User: The target is a DUF427 domain-containing protein: MAKAMWNGQTVAESESFETVEGNIYFPEESVKREFLRPSSTSSSCPWKGQARYFTLLVDGQENPDAAWYYPDPKPAARSVKHHIAFWRGVEVSK
The starting antibody Fv, numbered sequentially along each chain, is: VH: QVQLPESGPRLVKPSETLSLTCSVSGESFKRSDVLYTWIRQHPGKGLEWIGNIGGSGRTIYSPSLKTRLTISIDTSKNQFYLRLNSATAADTAVYYCARRVIRVDYDTGTTQYREVWGQGTTVTVSS VL: DIVMTQSPLSLPVTPGEPASISCRSSQSLLRGGVRSYLDWYLQKPGQSPQLLIYLASNRASGVPDRFSGSGSGTYFTLKISRVEAEDVGVYYCMQSLNGRRTFGQGTKVEIK

Advisor: All structures and outcomes here are a model's predictions, plausible but not verified by measurement.

User: The first design is heavy R100→Q/heavy T108→S/light Y37→L. Heavy R100 and T108 graze target G60 and S40 respectively, and light Y37 hydrogen-bonds to target E62's backbone. Does this strengthen or weaken the complex?

Advisor: It is predicted to weaken it. Heavy Q100 bonds to target G60's backbone and heavy S108 stays marginal. Light L37 loses contact, although light R31 picks up the backbone bond. Losing the tyrosine may matter, but no substitution is isolated.

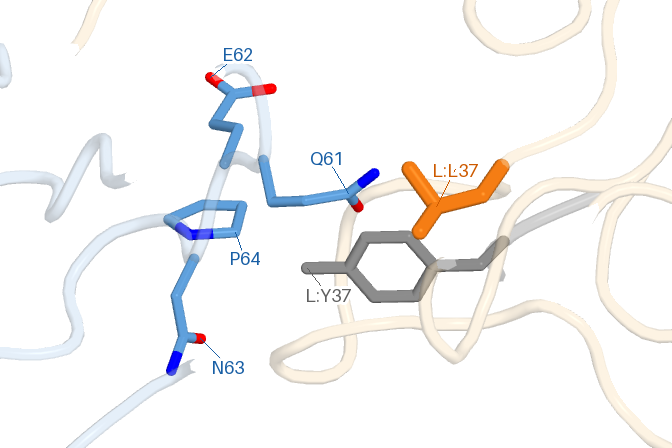
Light Y37→L near target Q61 through P64, with the old side chain gray, the new one orange and the target blue. Only one of the repeated predictions is pictured each time, with dashes for its possible hydrogen bonds; a bond that most other predictions lack is treated as absent in the text.

User: Heavy R58 hydrogen-bonds to target N7 and rests against N7 and G8. Is R58→N tolerated without loss of affinity?

Advisor: No, predicted affinity drops. Asparagine bonds to target D59 instead, and heavy T111 loses its bond to target E62. A long, positive side chain may suit this spot better.

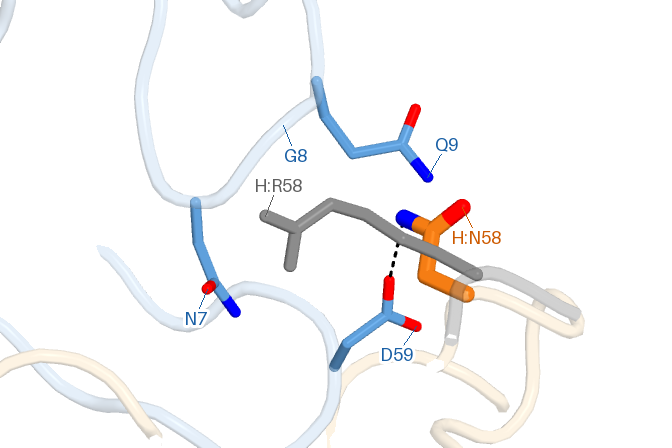
Heavy R58→N with target N7, G8, Q9 and D59.

User: Heavy R31 only brushes target D59. What's the binding outcome of R31→E?

Advisor: No meaningful shift is predicted, so the parent sequence stays. Glutamate is equally peripheral, which probably excuses the charge reversal, though heavy S56 loses its backbone bond to target D59.

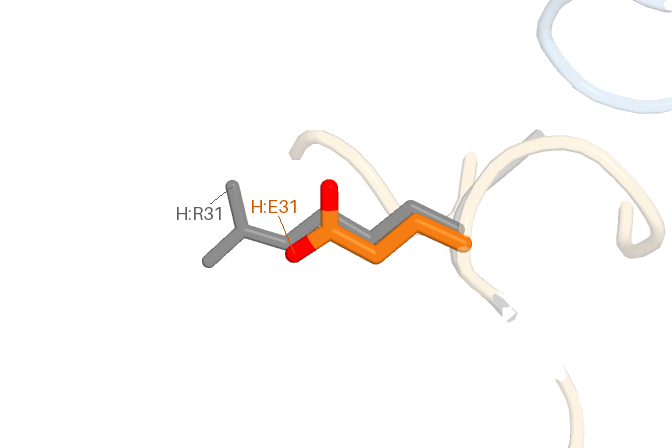
Heavy R31→E, with no target residue near enough to draw.

User: Heavy T108 skims target S40. Is the T108→P variant going to bind worse?

Advisor: Yes, far worse in the prediction. The model finds no reliable binding arrangement, perhaps because proline restricts the CDR-H3 backbone.

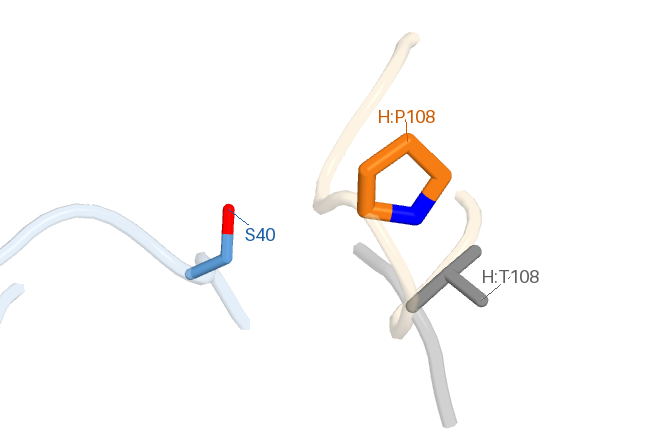
Heavy T108→P overlaid on the parent's pose, near target S40.

User: Light G32 hardly reaches target R88. Does G32→I strengthen or weaken the complex?

Advisor: It weakens the modelled complex. Isoleucine settles against target R88 and G89, but heavy S32 loses its hydrogen bond to target R37. The loop may need glycine's flexibility more than extra packing.

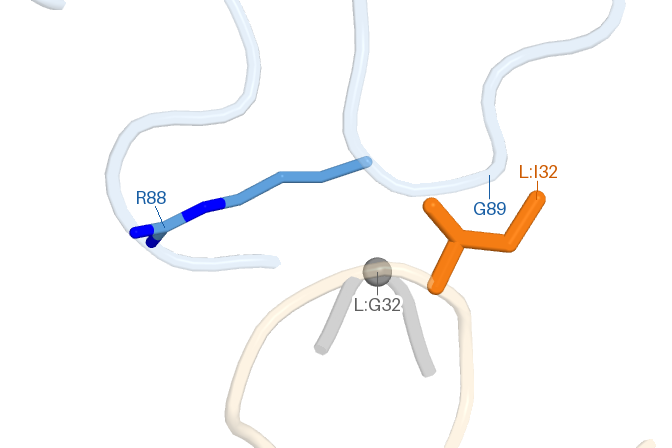
Light G32→I near target R88 and G89, with the parent overlaid on the new pose.

User: Light R35 lies against target P64. Is R35→Y tolerated?

Advisor: Yes, and predicted affinity even improves, making this the parent sequence. Tyrosine keeps that contact, while light V34 leaves target R88. An aromatic face probably suits the proline ring better than a flexible, charged chain does.

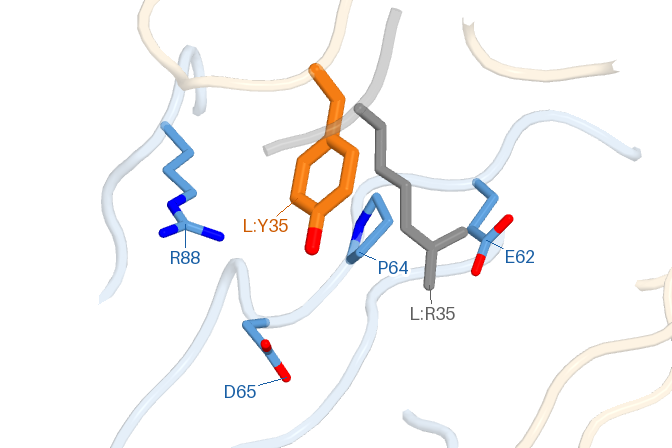
Light R35→Y with target E62, P64, D65 and R88.

User: Heavy L35 sits against target D59. What does L35→I do to binding?

Advisor: A large reduction is predicted. The contact persists and heavy R58 gains one with target Q9, but heavy S32 loses its backbone bond to target D59. Branching nearer the backbone may displace CDR-H1.

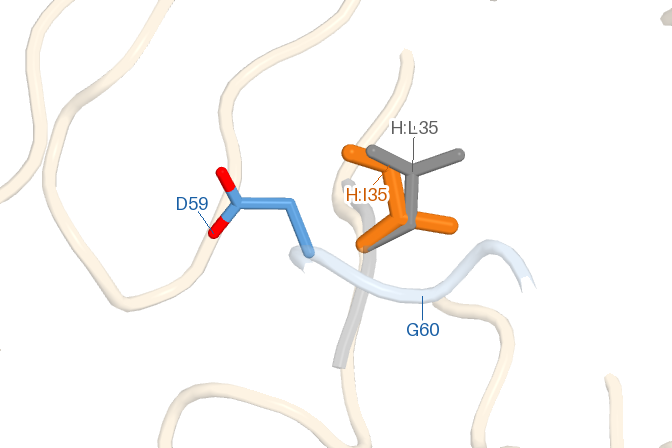
Heavy L35→I beside target D59 and G60.

User: Light R31 leans on target W6 and shares a backbone hydrogen bond with target G89. Will R31→P bind worse?

Advisor: Yes, computed binding is much worse. Proline makes only glancing contact with target W6, R88 and G89, though light V34 regains R88. Its rigid ring and missing amide hydrogen probably disturb the loop.

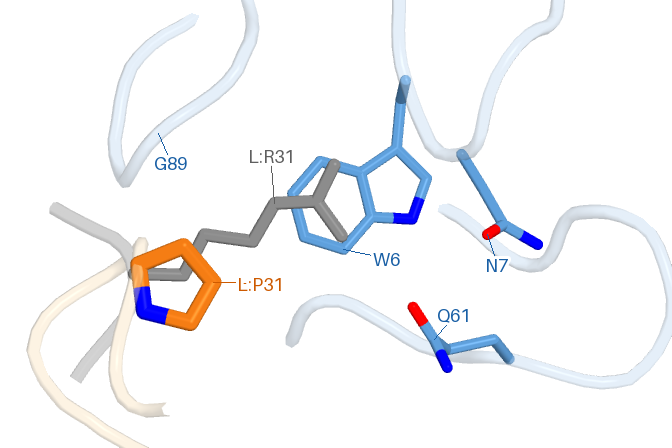
Light R31→P with target W6, N7, Q61 and G89.

User: Heavy Y106 rests on target P38. Does Y106→W strengthen or weaken the complex?

Advisor: It is predicted to weaken it greatly. The antibody can no longer be placed with confidence, so contacts offer no explanation; the larger ring may not fit.

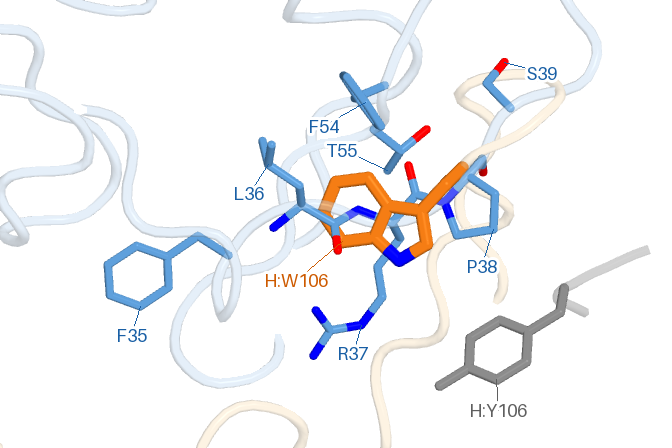
Heavy Y106→W overlaid on the parent's pose, near target F35 through S39.

User: Heavy S56 hydrogen-bonds to target Q9 and D59. Is S56→A tolerated?

Advisor: No, predicted affinity falls sharply. Alanine keeps no stable contact, suggesting that serine's hydroxyl anchors CDR-H2 to this polar patch.

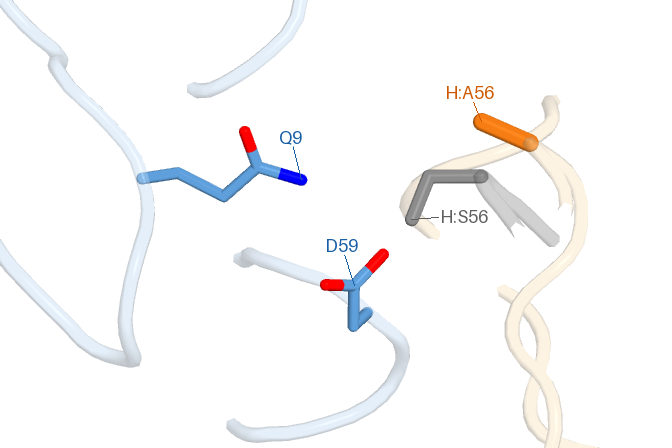
Heavy S56→A beside target Q9 and D59.

User: Back at heavy Y106, against target P38, what's the outcome of Y106→D?

Advisor: A predicted improvement, which joins the parent sequence. Aspartate scarcely reaches target P38, so contacts don't explain the gain. A smaller, polar residue may let the loop settle more comfortably.

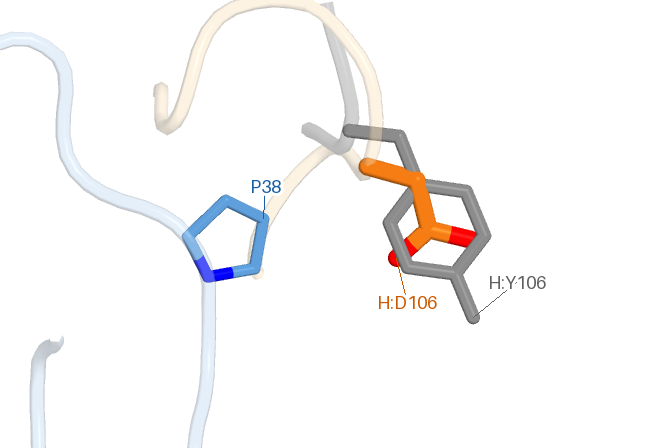
Heavy Y106→D beside target P38.

User: Heavy R103 has no lasting target contact, heavy G109 grazes target P38, and light R31 lies on target W6. Will heavy R103→Q/heavy G109→A/light R31→L bind worse?

Advisor: No, it is expected to bind better and becomes the parent sequence. Heavy Q103 stays off the target, heavy A109 fits against target P38 and S39, and light L31 keeps the contact with target W6. The added methyl and the hydrophobic leucine could both help, but their effects cannot be separated.

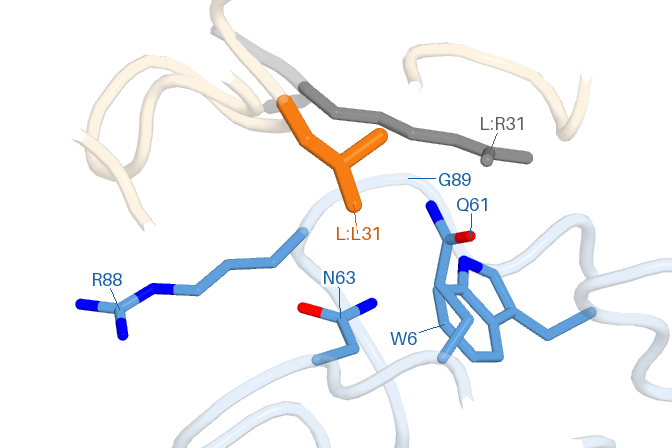
Light R31→L with target W6, Q61, N63, R88 and G89.

User: Light G99 brushes target Q61. Does G99→T strengthen or weaken the complex?

Advisor: Neither, by prediction, and it is not kept. Threonine adds a hydrogen bond to target N7, which may merely replace bonds to water.

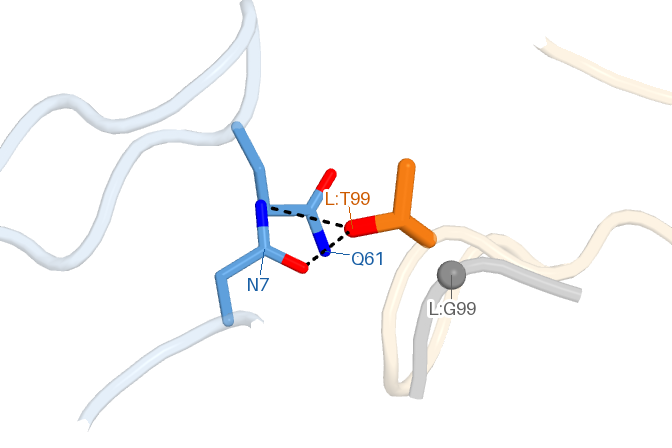
Light G99→T near target N7 and Q61.

User: Light L31 contacts target W6. Is L31→I tolerated?

Advisor: Yes, with computed affinity about unchanged, so leucine stays. Isoleucine leans on target N63 instead, perhaps an even trade.

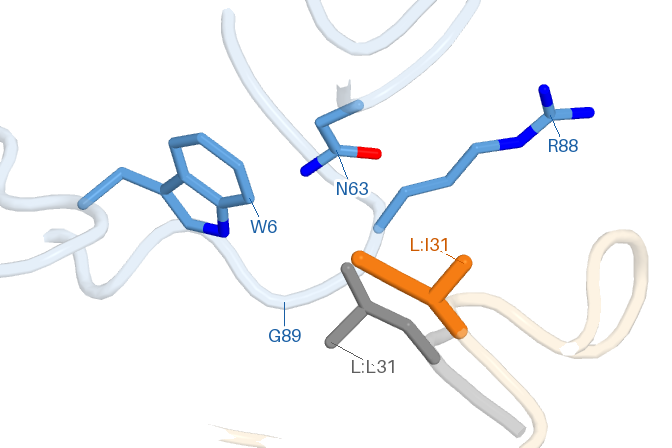
Light L31→I with target W6, N63, R88 and G89.

User: Heavy S32 touches target F35 and pairs its backbone with those of target D59 and G60. What's the binding outcome of S32→L?

Advisor: No real shift is predicted, and serine remains. Leucine keeps those interactions and reaches target E34, while heavy A109 meets target S40 and light L55 meets target E62. The backbone bonds probably matter more than the side chain.

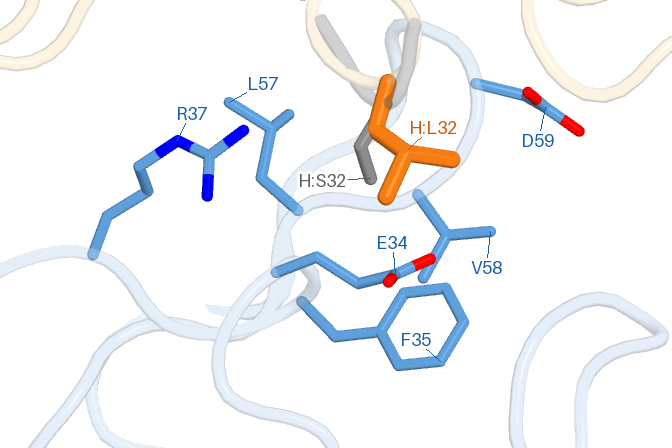
Heavy S32→L with target E34, F35, R37 and D59.

User: Heavy R58 still bonds to target N7 and touches G8. Will R58→K bind worse?

Advisor: No, about equally in the model, so the parent sequence stands. Lysine keeps only the contact with target G8. Given asparagine's result, length or charge seems more important than the hydrogen bonds.

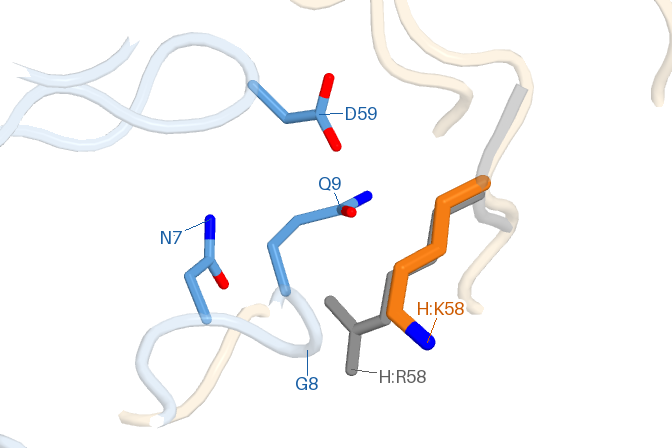
Heavy R58→K with target N7, G8, Q9 and D59.

User: Heavy D33 forms a salt bridge with target R37 and touches L57, heavy V34 skims target D59 and G60, and heavy V104 lies against target R37 and P38. Does D33→Y/V34→T/V104→I strengthen or weaken the complex?

Advisor: It greatly weakens the predicted complex. Heavy Y33 retains only target L57, heavy T34 loses contact, and heavy I104 meets target R37 and L57. Heavy A109 also leaves target P38. The missing salt bridge is a plausible cause, though not tested alone.

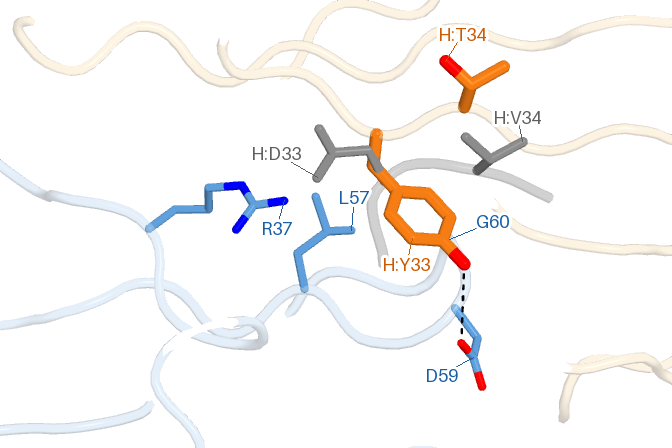
Heavy D33→Y/V34→T with target R37, L57, D59 and G60.

User: Heavy S32 contacts target F35, D59 and G60, heavy A109 meets target P38 and S39, and light L31 rests on target W6. Is heavy S32→L/heavy A109→P/light L31→I tolerated?

Advisor: No, much predicted affinity is lost. Heavy L32 again adds target E34, heavy P109 shifts to target S40, and light I31 only grazes target N63, R88 and G89. The other two substitutions are neutral alone, so suspicion falls on proline, though a combined effect is possible.

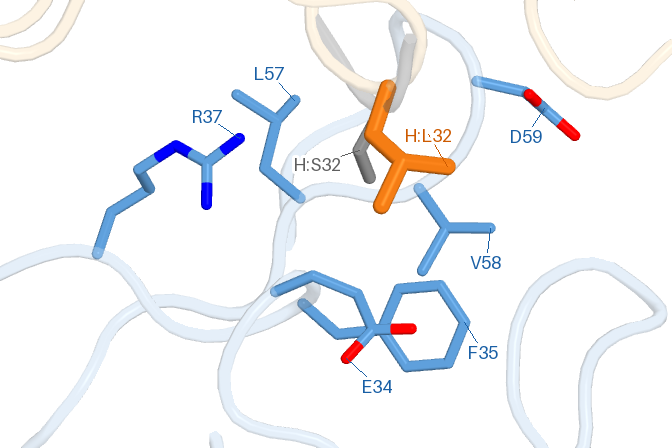
Heavy S32→L near target E34, F35, L57 and D59.

User: Which design is best overall, and what does this target want?

Advisor: The best carries heavy R103→Q/Y106→D/G109→A and light R31→L/R35→Y, and is predicted to bind far better than the start, with a confidently modelled interface: VH: QVQLPESGPRLVKPSETLSLTCSVSGESFKRSDVLYTWIRQHPGKGLEWIGNIGGSGRTIYSPSLKTRLTISIDTSKNQFYLRLNSATAADTAVYYCARRVIQVDDDTATTQYREVWGQGTTVTVSS VL: DIVMTQSPLSLPVTPGEPASISCRSSQSLLLGGVYSYLDWYLQKPGQSPQLLIYLASNRASGVPDRFSGSGSGTYFTLKISRVEAEDVGVYYCMQSLNGRRTFGQGTKVEIK

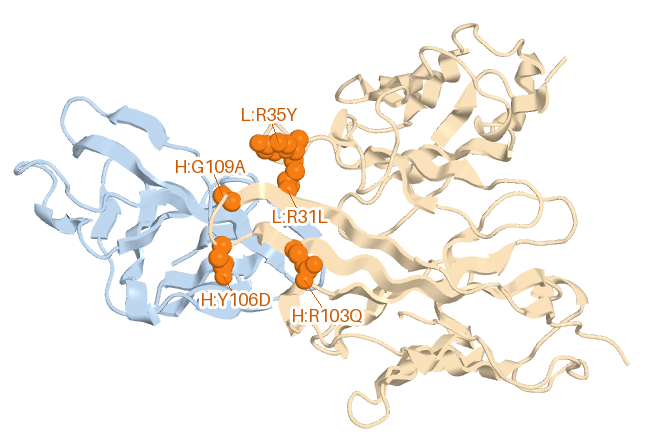
The final complex, with the target pale blue, the binder pale orange and substituted side chains as orange spheres.

The predictions favor a polar anchor around target D59: a hydroxyl at heavy 56, backbone bonds from heavy 32 and 55, and leucine at heavy 35. They also favor a long, positive residue at heavy 58 and, on evidence from combined substitutions only, an acid at heavy 33 facing target R37 and tyrosine at light 37 bonding to target E62.

Around that anchor, they favor an aromatic ring at light 35 against target P64 and a small polar residue such as aspartate at heavy 106. Alanine at heavy 109 beside target P38 and leucine at light 31 on target W6 are favored as part of a group.

They disfavor proline in CDR-H3 or CDR-L1 at the positions tried, tryptophan at heavy 106, and isoleucine at heavy 35 or light 32. Extra contacts alone do not reliably improve predicted binding.